Designing a minibinder against a DUF222 domain-containing protein

This site on a DUF222 domain-containing protein from Mycobacteriales posed a mixed chemical problem. The edge of a β-strand offered backbone hydrogen bonds, while the helices and loop beside it carried hydrophobic side chains interspersed with acids and arginines. A binder had to cover that surface without leaving polar groups stripped of water and short of partners.

The target sequence was: MFSHDDRLATAIRQLAVDARLVEVTRETGSQIHVADTLDQATRYVDDVRALILDEAVPSDVKRRVAPGLFRLALESAAQQLFYAKRHRSGASRLETEQRWSDVKKTRNRLALAVHDDPDKDLSGWLAQRDGRKSTVRIANAGVHGADVDISWGTVNDLQKVVDGILTS

The starting binder, 63 residues long, was: MHIYGIQSFTHKEKRKGRSITYNNKTIYFEKEGKKYALIVINIKEKDKEGRKRERWLFVEVPL

All structures and binding effects described here were computed, not measured. In the starting model, the binder's fourth strand paired with the target's edge strand, and its other strands reached over the helix and loop around target D46 to V57. Each trial altered the running best, initially the starting design, and was compared with it.

Trial 1 made the change R15K in the binder's first strand. The arginine formed a salt bridge with target D46 and lay against target R49, despite their shared positive charge. Predicted affinity fell, and the change was dropped. The lysine remained near R49 but lost both the packing and the salt bridge, so it probably paid for the repulsion without the compensation that arginine had provided.

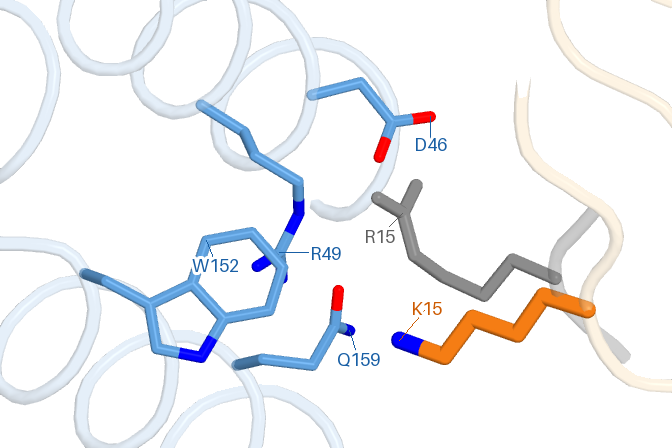
R15K near target D46, R49, W152 and Q159, with the old side chain in gray, the new one in orange and target residues in blue. The close-ups each come from a single predicted structure, whose polar contacts are dashed; the discussion ignores those that don't recur across predictions.

Trial 2 tested F9L, also in the first strand, where the phenylalanine rested on target L53 and D54. Predicted binding was weaker, so F9 stayed. Leucine touched the same residues, while elsewhere binder I43 gained contact with target D47 and binder L57 lost contact with target E23. These contacts gave no clear explanation, although a broad ring may cover this end of the helix better than a smaller, branched side chain.

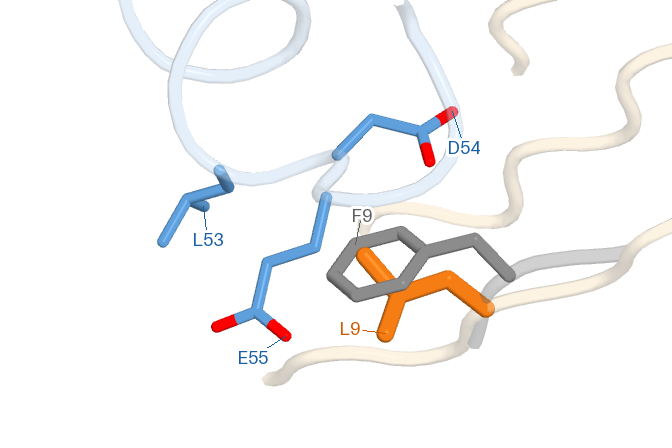
F9L beside target L53, D54 and E55.

In trial 3, T26S removed a methyl group from a second-strand threonine that only grazed target D54, A56 and V57. Predicted affinity was essentially unchanged, and the starting design remained the running best. Serine was equally peripheral, which suggested that the methyl had contributed little. Binder I43 also lost its contact with target A50.

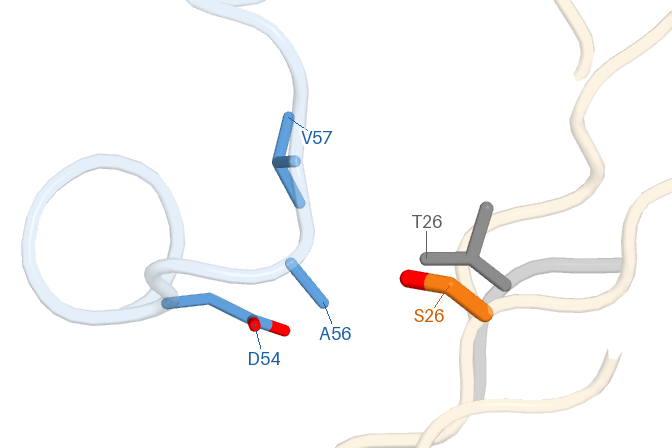
T26S with target D54, A56 and V57.

Trial 4 introduced E54M in the binder's fourth strand. The glutamate held target R26 through both a backbone hydrogen bond and a salt bridge. The change was computed to be about neutral and was not kept. Methionine preserved the backbone bond but could not form the bridge. Binder V59 picked up target L15, and binder R53 lost its salt bridge to target D39. The ion pair with R26 therefore seemed dispensable, as is common where water competes for charges.

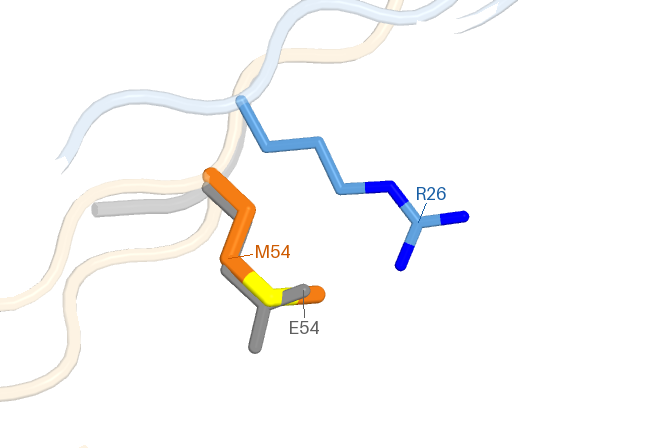
E54M opposite target R26.

Trial 5 made K52S in the same strand, where the lysine's backbone was hydrogen-bonded to that of target T28. Predicted binding hardly moved, and the lysine was retained. Serine lost that bond and merely brushed target T25 through T28. Salt bridges from binder K16 to target D163 and binder R18 to target D46 also disappeared, as did binder L57's contact with target E23, while binder I39 gained target L51. The lost interactions may have been worth little, or the new packing may have offset them.

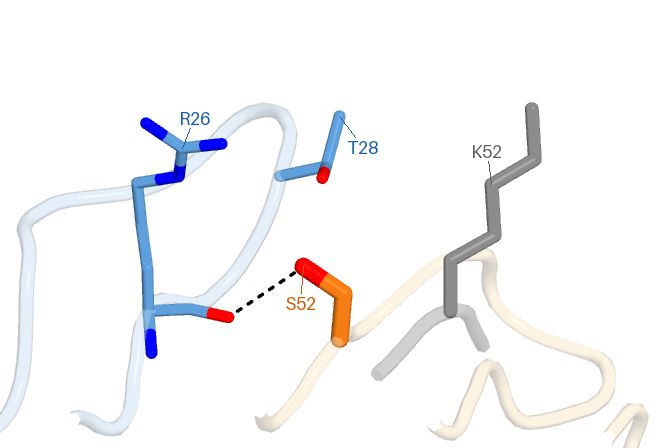
K52S alongside target R26 and T28.

Trial 6 combined T26W with I41Q. Binder T26 skimmed the target loop, whereas I41, in the third strand, sat on target A50 and L51. Predicted affinity fell sharply, and both changes were discarded. The binder could no longer be placed reliably, so there were no new contacts to interpret. An amide on a hydrophobic patch and a bulky indole beside the loop were both plausible causes.

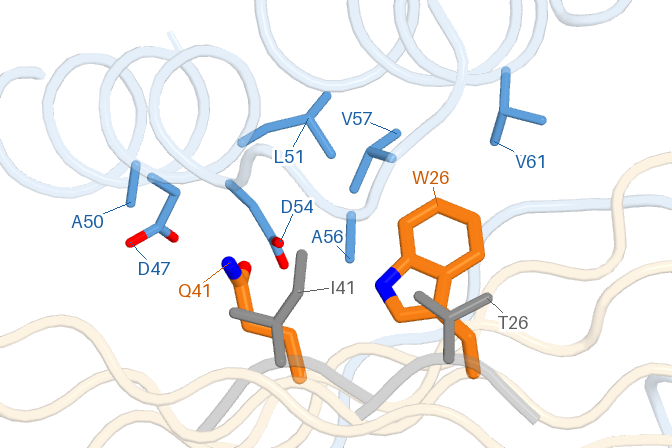
T26W and I41Q with target residues including A50, L51, D54, A56 and V57.

Trial 7 tried V59I in the fourth strand, where the valine touched target V65. This was predicted to strengthen binding, and the design became the running best. Isoleucine kept V65 and also reached target L21, although binder R53 lost its bridge to target D39. The extra carbon probably filled hydrophobic space between the target's strand and helix, while preserving the β-branching that suits a strand.

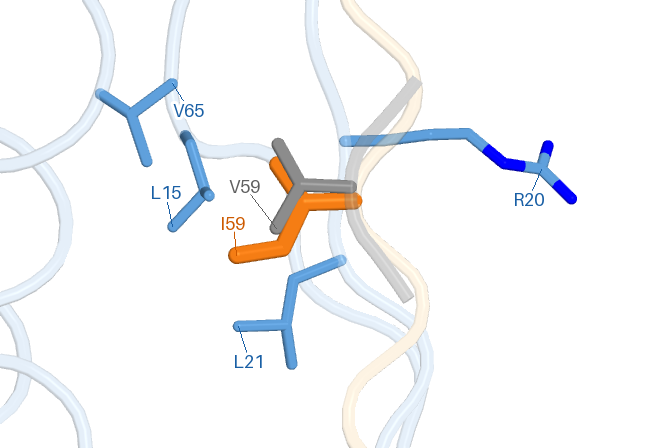
V59I among target L15, R20, L21 and V65.

Trial 8 returned to the binder phenylalanine lying on target L53 and D54, this time with F9H. Predicted binding was much weaker, and the change was rejected. Histidine touched D54 and hydrogen-bonded to the backbone of L53, but no longer packed against that leucine. Taken with F9L, this suggested a need for a large nonpolar face, which a new hydrogen bond could not replace.

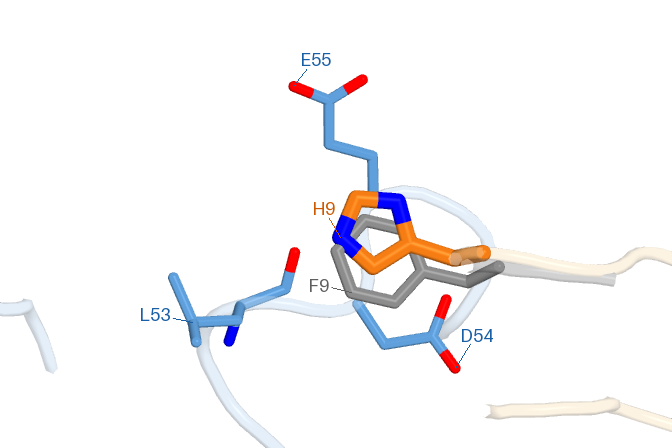
F9H beside target L53, D54 and E55.

Trial 9 paired E49K, in a binder loop with no persistent target contact, with I59V, which reverted the isoleucine touching target L21 and V65. The pair was computed to be unfavorable and was set aside. Valine again reached only V65, and binder I43 shifted from target A50 to D46. Given trial 7, losing L21 was the likely cause, though the charge reversal could also have contributed.

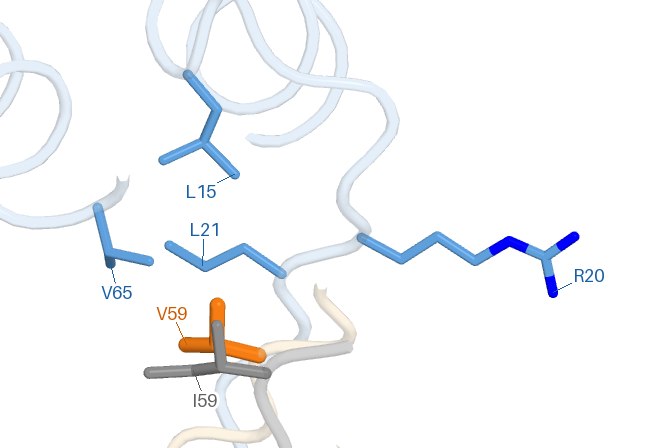
I59V among target L15, R20, L21 and V65.

Trial 10 made I39V and I41F together in the third strand. Binder I39 contacted target V57, and I41 covered target A50 and L51. The changes were predicted to impair binding severely, so both isoleucines stayed. No dependable bound arrangement emerged. Shrinking one side chain while enlarging its neighbor may have spoiled a close fit, even though both remained hydrophobic, but neither could be blamed alone.

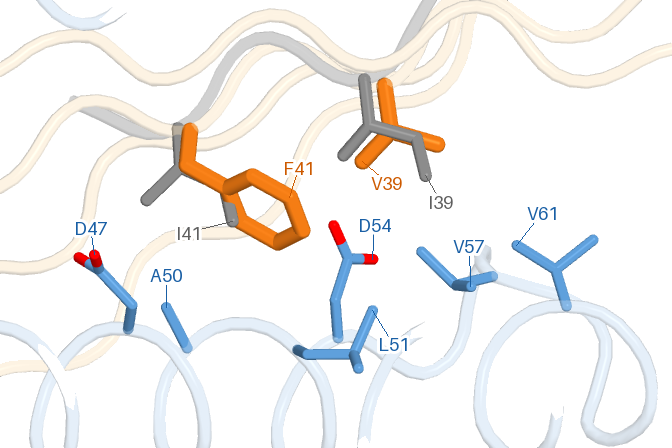
I39V and I41F with target residues including A50, L51, V57 and V61.

In trial 11, L63F replaced the binder's terminal leucine, which made only glancing contact with target V61 and R64. Predicted affinity fell, and leucine was kept. The ring settled on target P58 and V61, while binder W56 lost its packing against target V24. Accommodating the ring may have disturbed the fit farther along the paired strands.

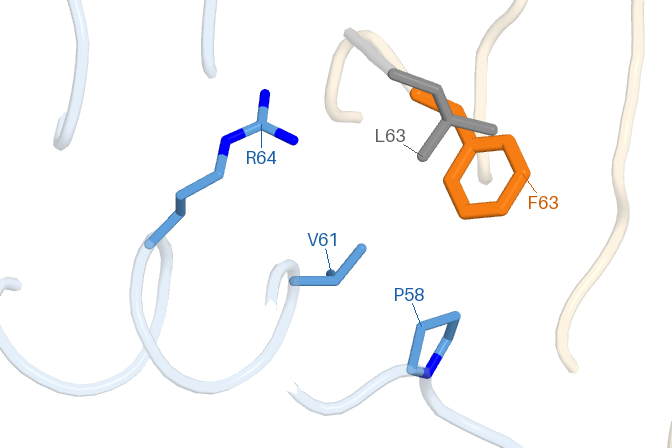
L63F near target P58, V61 and R64.

Trial 12 repeated R15K, now in the design carrying I59, where the arginine still bridged to target D46 and leaned on target R49. Once again predicted binding was weaker, and the running best stood. Lysine was left with only its proximity to R49, supporting the earlier inference of uncompensated repulsion.

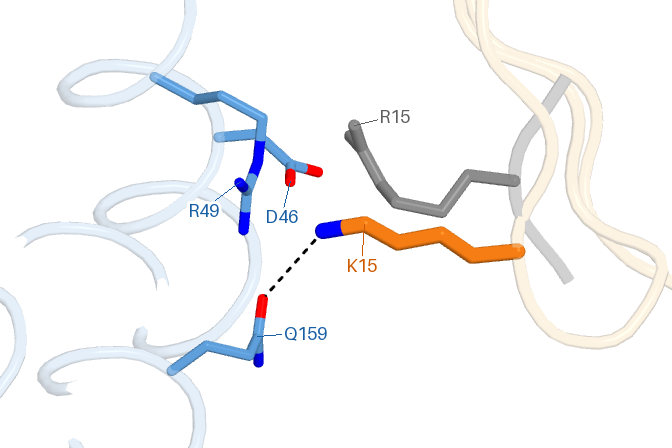
R15K with target D46, R49 and Q159.

Trial 13 combined R15Q with K16R, replacing that same arginine at target D46 and R49 and the adjacent loop lysine, which in this model scarcely reached target D163. Predicted affinity stayed about level, and neither change was adopted. Glutamine hydrogen-bonded to R49, and the new arginine formed a salt bridge with D163. Unlike lysine at position 15, glutamine shed the repulsion along with the D46 bridge. That may explain the tolerance, although K16R could also have made up a loss.

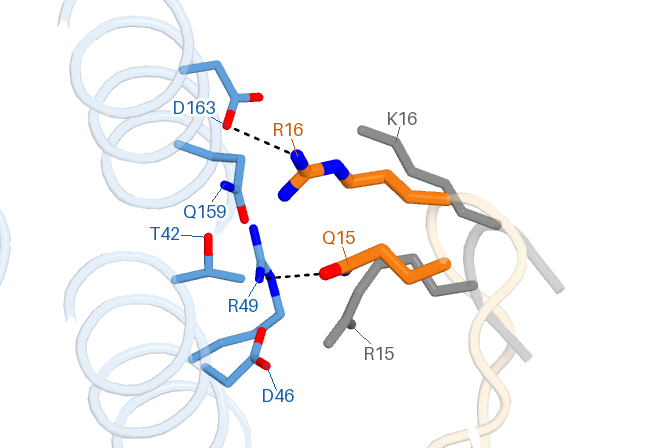
R15Q and K16R with target T42, D46, R49, Q159 and D163.

Trial 14 tested A37L in the third strand, where the alanine had no consistent contact with the target. Predicted affinity rose, and L37 joined I59 in the running best. The leucine reached target P58 and V61, apparently covering nonpolar surface that alanine was too short to touch. Phenylalanine at binder position 63 had met the same residues, so the benefit probably depended on where the side chain came from.

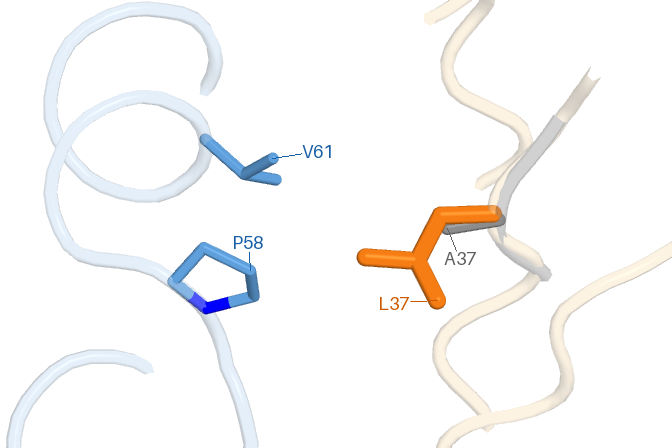
A37L next to target P58 and V61.

Trial 15 made I20L and T26V in the second strand. Binder I20 had no lasting target contact, and T26 lay at the fringe of target D54, A56 and V57. The pair made no appreciable difference to predicted binding and was not carried forward. Valine packed against A56 and V57, while leucine just reached target D46. Binder I39, I43 and L57 gained contacts with target L51, D46 and E23, respectively. However, binder I41 and I43 left target A50, and binder R15 lost its salt bridge, so gains and losses may have cancelled.

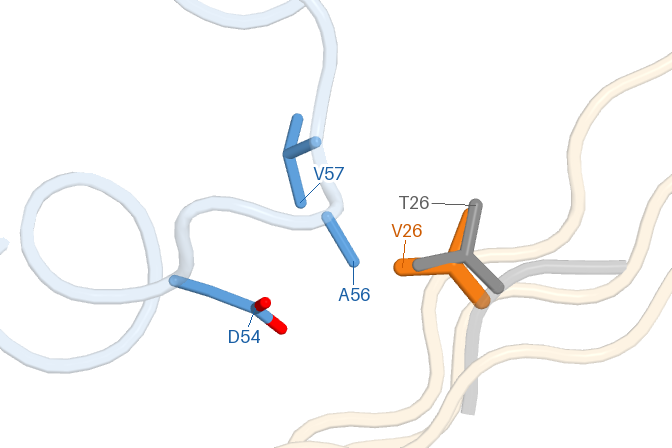
T26V with target D54, A56 and V57.

Trial 16 brought L57T and P62L into the fourth strand. Binder L57 lay against target D47, while P62 touched target D18 and made a backbone hydrogen bond to target R64. Together the changes were predicted to improve binding, and both were kept. Threonine packed against target L21 and D47 and hydrogen-bonded to the latter, giving the acid a polar partner. Leucine retained proline's contacts and added a backbone hydrogen bond with D18, plausibly through the amide hydrogen that proline lacks. Binder I59 also gained target L15, binder I43 moved from target A50 to D46, and binder I41 lost target L51. Either new hydrogen bond could have helped, and the trial did not separate them.

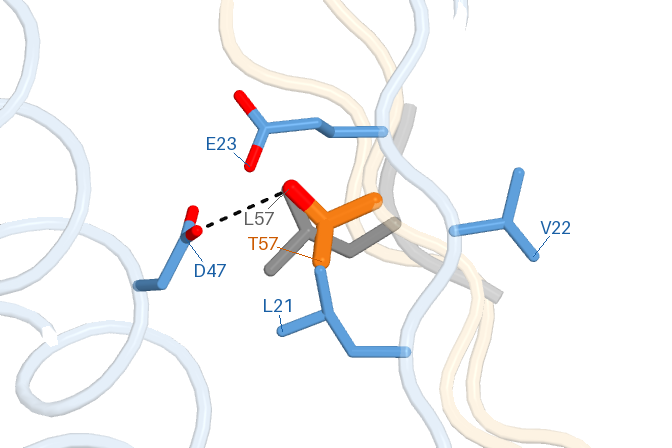
L57T among target L21, V22, E23 and D47.

That design was the best overall. It carried A37L, L57T, V59I and P62L, its interface was modelled with confidence, and its predicted binding was far stronger than that of the start.

Its sequence was: MHIYGIQSFTHKEKRKGRSITYNNKTIYFEKEGKKYLLIVINIKEKDKEGRKRERWTFIEVLL

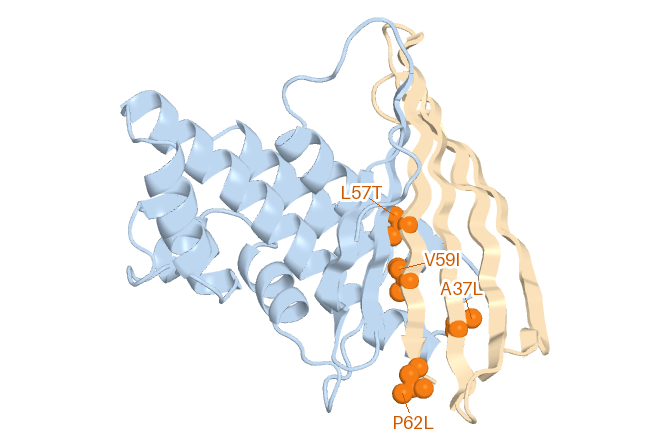
The final complex, with the target in pale blue, the binder in pale orange and side chains that differ from the start as orange spheres.

For this target, the predictions favored a binder strand paired along the target's edge from D18 to R26, with closely fitted hydrophobic side chains beside it. Binder position 59 did better with isoleucine than valine, reaching target L21 as well as V65, and position 37 did better with a leucine long enough to meet target V61. Threonine at 57, facing target D47, and leucine at 62, with its backbone free to pair, were favored as a combination. Phenylalanine was the preferred cover for target L53 at position 9. At position 15, between target D46 and R49, arginine was favored over lysine, and glutamine was tolerated alongside K16R.

The predictions argued against a smaller or more polar residue at binder position 9, lysine at 15 and phenylalanine at 63. They also supported keeping the isoleucines at 39 and 41 over target V57 and A50, although these were only ever changed in pairs of substitutions. Small side chains at binder position 26, serine at 52 and methionine at 54 were tolerated without a predicted gain.